# Minibinder replacements against a DUF721 domain-containing protein

The target is a DUF721 domain-containing protein from Actinomycetota.

Target sequence: MKKIKDLMAQLLEEEGVQELREVLRLKDAWKDIVGERMAEKTFPYKLENGRLFVGAESHAWVQELHYQVENIKTQAREGFGLEIRQVVIKKVNVK

Starting binder: MSPEELEERKEELKEEIQIFQVHVLDFLLKHADFVSEGEKTPEIRREMRIIYRRMLKMERRIRELGLNSRIFRRRLEIFREYLKN

All structures and binding outcomes here are computed predictions, not measurements.

## Step 1

The starting binder, the initial reference, receives D26Q and E81K. In helix 1, D26 touches target L24 and pairs with K27; in helix 3, E81 rests against target K3 and I4. The modelled interface deteriorates sharply. The binder shifts, Q26 hydrogen-bonds to target K27, and K81 loses contact, perhaps repelled by the target's lysine-rich N-terminus.

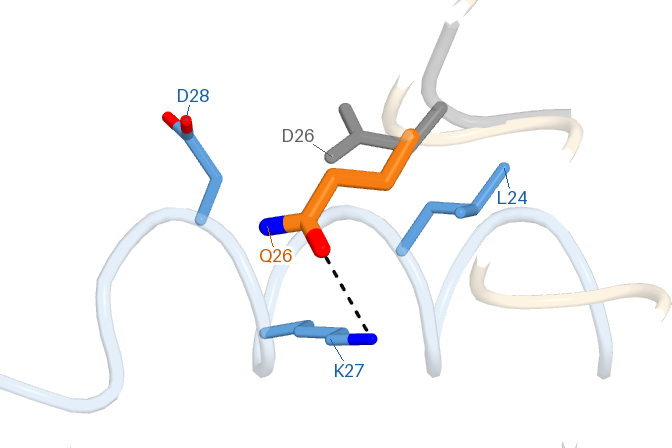
D26Q near target L24, K27 and D28, with the old side chain gray, the new orange and target residues blue. Here and below, any dashes link polar atoms that lie close in one sampled model; the text counts only contacts that most of the models share.

## Step 2

L28S, I78L and E81W alter binder residues touching target M8, L7/M8/L11 and K3/I4, respectively. This variant is predicted to bind much worse. With the binder displaced, S28 meets target I4, L78 keeps only L7, and W81 disengages. Poorer hydrophobic packing is a likely contributor.

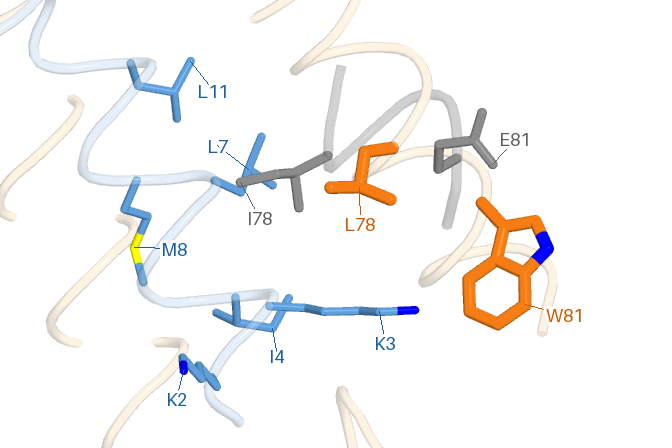
I78L and E81W near target K3, I4, L7, M8 and L11.

## Step 3

D26Y and E37D replace binder residues salt-bridged to target K27 and K5. Predicted binding is worse. The pose moves and Y26 hydrogen-bonds to target D28, while the shorter D37 only grazes K3. The hydrogen bond apparently cannot offset the lost charge pairs.

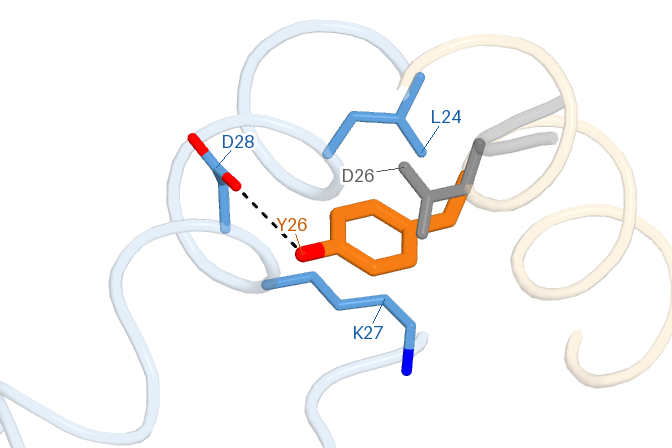
D26Y near target L24, K27 and D28.

## Step 4

R49E alters a helix 2 residue without stable target contacts. R74M replaces a helix 3 arginine that lies along target L7 and L11, hydrogen-bonds to Q10 and pairs with E14. The modelled interface deteriorates greatly. Neither new residue engages the target in the shifted pose, suggesting that R74 helps anchor this reference.

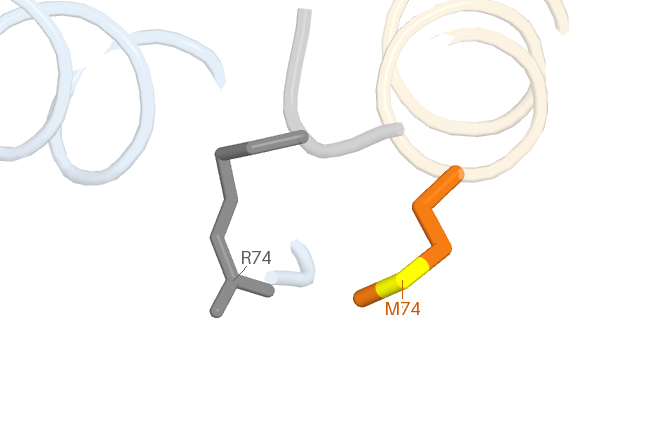
R74M, with the old binder overlaid on the new pose and no target residue close enough to draw.

## Step 5

E16K changes a binder residue with no lasting contact, and R74Q again replaces the partner of target Q10 and E14. The pair is predicted to bind far worse. K16 merely brushes the target's C-terminus, and Q74 detaches, plausibly lacking arginine's reach and charge.

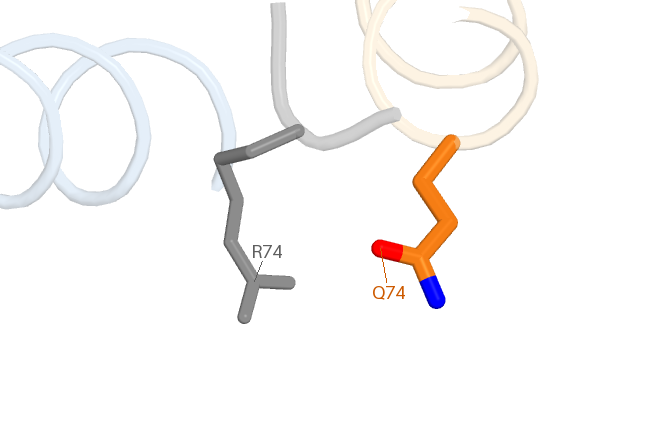
R74Q, with the old binder overlaid on the new pose and no target residue within drawing range.

## Step 6

L25M, G38A and E77D come together. Binder L25 sits against target V17, L20 and L24, loop residue G38 skims I4, and E77 touches L7. A large deterioration of the modelled interface follows. A38 and D77 lose contact, and as the binder shifts, M25 trades target V17 and L20 for L11 and L12, possibly fitting less well than branched leucine.

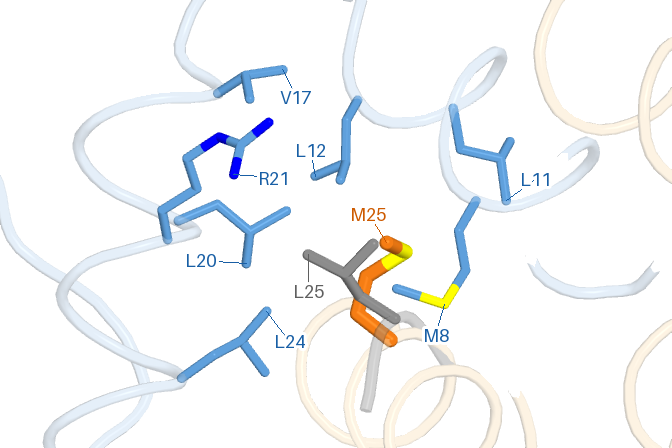
L25M near target L11, L12, V17, L20 and L24.

## Step 7

E15R replaces a helix 1 glutamate bonded to target Y45 and K90. Alongside it, L25V shortens the leucine facing V17, L20 and L24, and E81G removes the side chain against K3 and I4. Predicted binding is much worse. The pose changes, R15 meets the like-charged target K90, V25 retains only L20, and G81 disengages. Any of these could contribute.

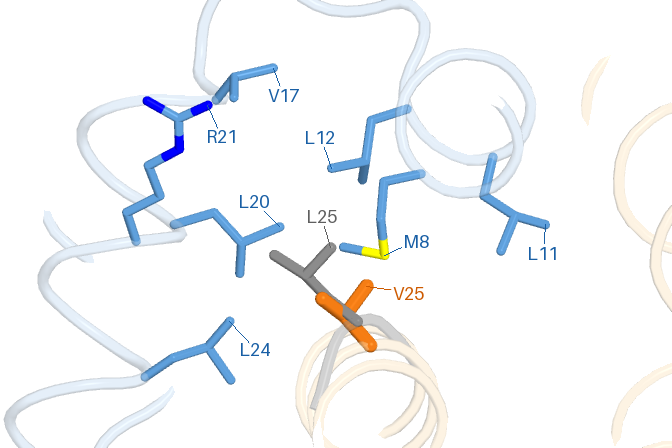
L25V near target V17, L20 and L24.

## Step 8

E15S, E16G and E77I replace, respectively, the partner of target Y45 and K90, a noncontacting residue, and a neighbor of target L7. The modelled interface deteriorates. I77 keeps L7, but S15 touches Y45 without the hydrogen bond or the K90 salt bridge. Glycine may also destabilize helix 1.

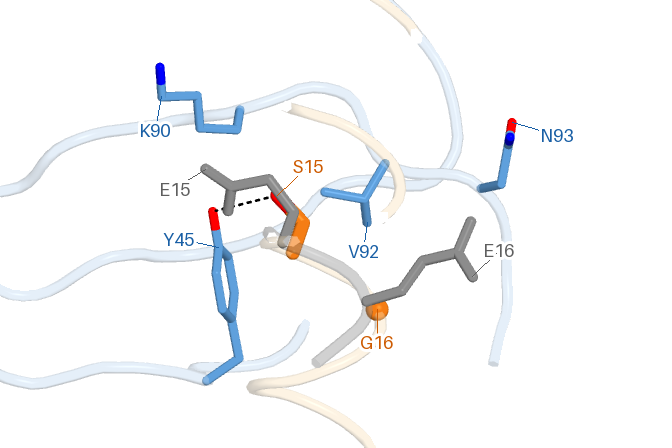
E15S and E16G near target Y45, K90 and V92.

## Step 9

The replacements are D26E, A32T and E81R, where the old residues meet target L24/K27, M8 (faintly) and K3/I4. The design is predicted to bind far worse. Despite a shift, E26 preserves the salt bridge to target K27 and T32 reaches K5. R81 loses contact like every earlier replacement there, making it a likely contributor.

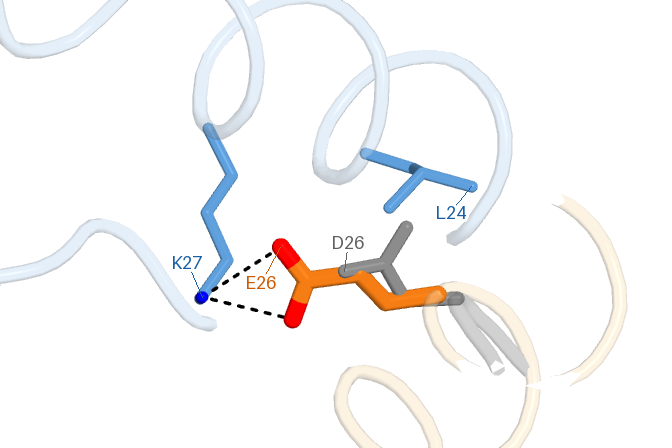
D26E near target L24 and K27.

## Step 10

D26K reverses the charge paired with target K27, and E37D shortens the partner of target K5. The modelled interface deteriorates markedly. K26 pairs with target D28 instead, while D37 disengages. As in step 3, losing the original salt bridges may be responsible.

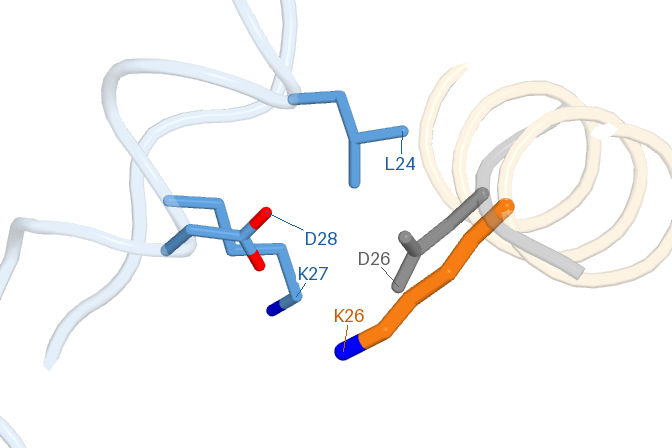
D26K near target L24, K27 and D28.

## Step 11

Q18F, I19W and S36T alter helix 1, where Q18 contacts target Y45 and K46, I19 contacts F43, Y45 and V92, and S36 contacts K5. Predicted binding is far worse. No reliable placement emerges, so new contacts cannot be assigned; the aromatics may be too bulky for the target's strand surface.

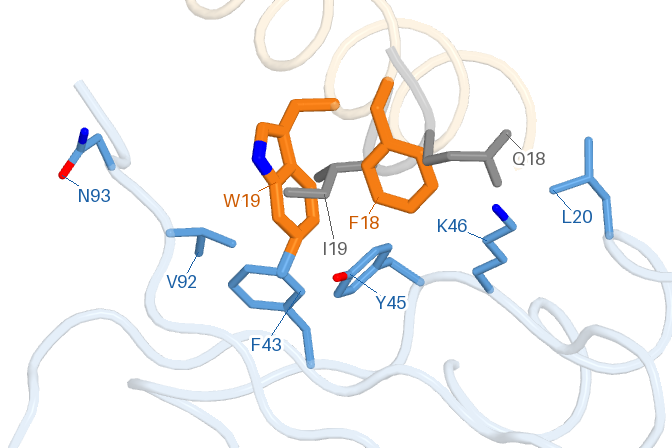
I19W and Q18F near target F43, Y45, K46 and V92.

## Step 12

E16D and R74K conserve charge, at a noncontacting binder position and at the arginine spanning target L7, Q10, L11 and E14. The variant is predicted to bind much worse. D16 remains unengaged and K74 only grazes target Q10, so positive charge alone appears insufficient.

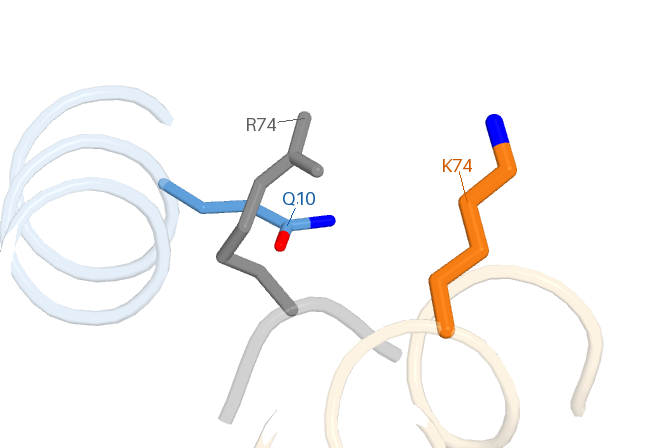
R74K near target Q10, with the old binder overlaid on the new pose.

## Step 13

E15D shortens the acid bonded to target Y45 and K90, while R75F replaces a helix 3 arginine resting on target L11. The modelled interface improves, and this design becomes the reference. D15 preserves the bonds, and F75 spans target L11 and L20. Binder R70 now pairs with target E14 and binder I71 meets G16 and V17, while binder R74 loses packing. The ring plausibly suits these leucines, although neither replacement is isolated.

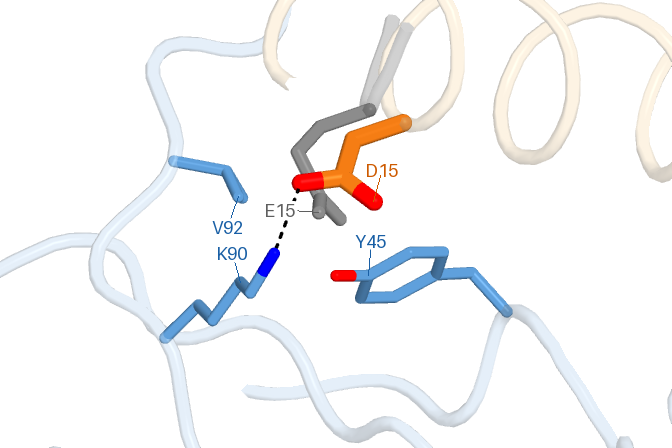
E15D near target Y45, K90 and V92.

## Step 14

L29M alters a leucine loosely touching target L12, R21 and L24, and F75H replaces the ring on L11 and L20. Binding is predicted to be worse. M29 remains peripheral, H75 keeps only L11, and binder R70 loses target E14. Polar histidine probably suits this hydrophobic patch poorly.

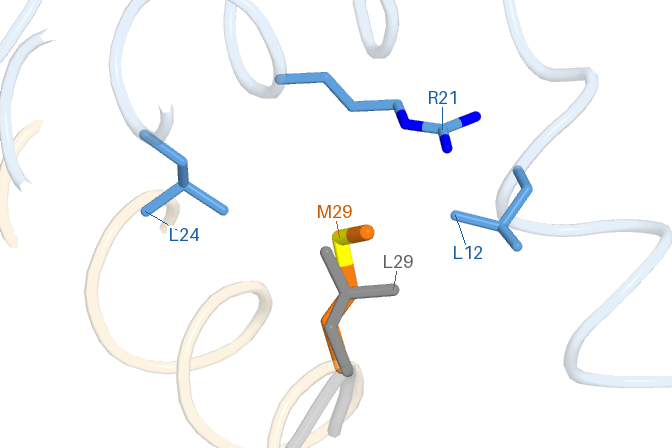
L29M near target L12, R21 and L24.

## Step 15

Q18A, I71T and F75M replace residues against target Y45/K46, G16/V17 and L11/L20, respectively. Predicted binding is essentially unchanged, and the reference stands. A18 preserves its contacts, T71 hydrogen-bonds to target E14, and M75 keeps only L11. Renewed packing by binder R74 may offset the losses.

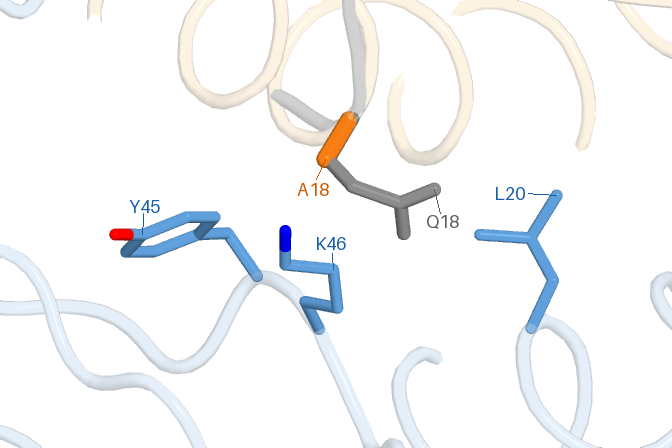
Q18A near target L20, Y45 and K46.

## Step 16

H23Y and F27I change binder residues without persistent contacts, while S36V replaces one skimming target I4, K5 and M8. The modelled interface holds level, so the reference is retained. Y23 and I27 remain unengaged. V36 rests on target K5, perhaps compensating for binder E37 losing its salt bridge there.

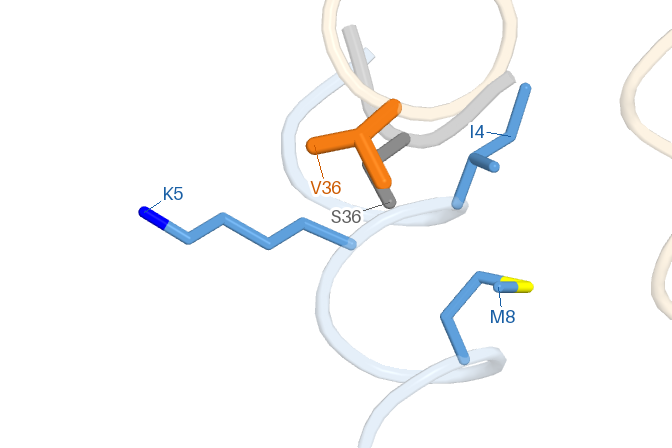
S36V near target I4, K5 and M8.

## Step 17

Q18A trims the neighbor of target Y45 and K46, and V22L enlarges a residue touching V23, K27 and Y45. The design is predicted to bind about as well and is not adopted. A18 keeps its partners and L22 adds target L20 and L24. The contacts do not explain why no gain follows.

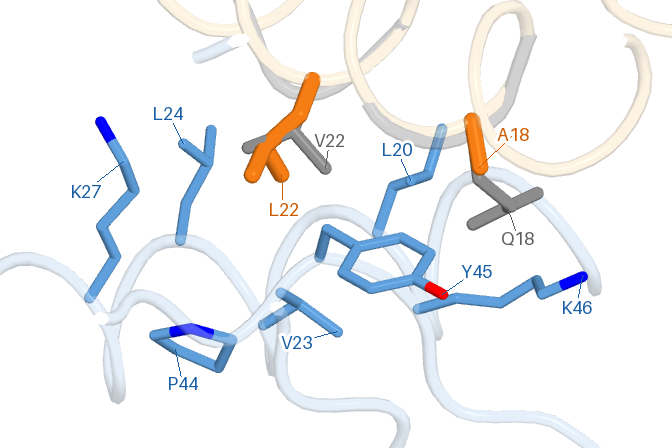
V22L and Q18A near target L20, V23, L24, K27, Y45 and K46.

## Step 18

Q18A joins A32R and R74M. In the reference, Q18 touches target Y45 and K46, A32 has no stable contact, and R74 bonds to Q10 and E14. The combination is predicted to bind better and is kept. A18 retains its contacts, R32 reaches target L12 despite the nearby positive R21, and M74 lies across Q10, L11 and E14.

Unlike in step 4, binder R70 already pairs with target E14, which may free position 74 for hydrophobic packing. The accompanying replacements also differ, so credit remains unassigned.

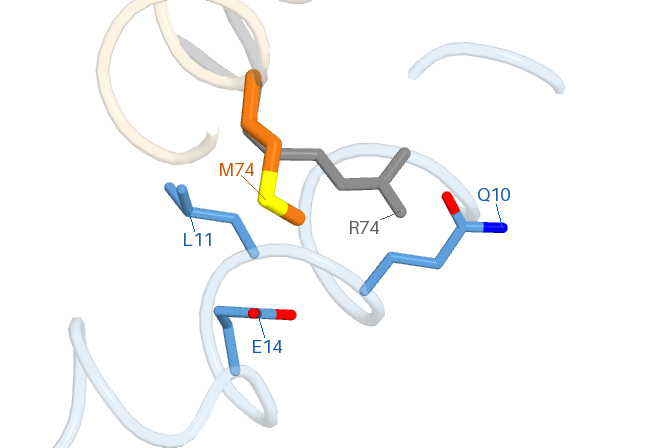
R74M near target Q10, L11 and E14.

## Final design and target preferences

The best design carries E15D, Q18A, A32R, R74M and R75F. It is predicted to bind far better than the starting binder, with a confidently modelled interface.

Final binder: MSPEELEERKEELKDEIAIFQVHVLDFLLKHRDFVSEGEKTPEIRREMRIIYRRMLKMERRIRELGLNSRIFRMFLEIFREYLKN

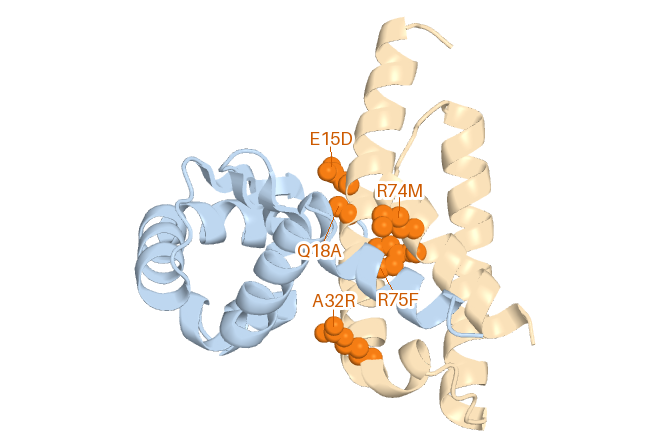
The final complex, with the target pale blue, the binder pale orange and side chains differing from the start as orange spheres.

The predictions favor a hydrophobic binder face against the target's helices: L25 on V17, L20 and L24, L28 on M8, F75 on L11 and L20, and I78 on L7, M8 and L11. Against the target's strands, they favor an acid at binder position 15 for Y45 and K90, alanine or glutamine at 18, and I19 beside F43, Y45 and V92.

Around this core, the better-scoring models retain binder D26, E37 and E81, near target K27, K5 and K3. They also supply an arginine for target E14, with methionine at binder position 74 favored only in a design where R70 fills that role.

Although replacements are always combined, the predictions argue against paired aromatics at binder positions 18 and 19, positive charge at 15, 26 or 81, shortening E37, histidine at 75, and smaller or polar substitutes for the core leucines.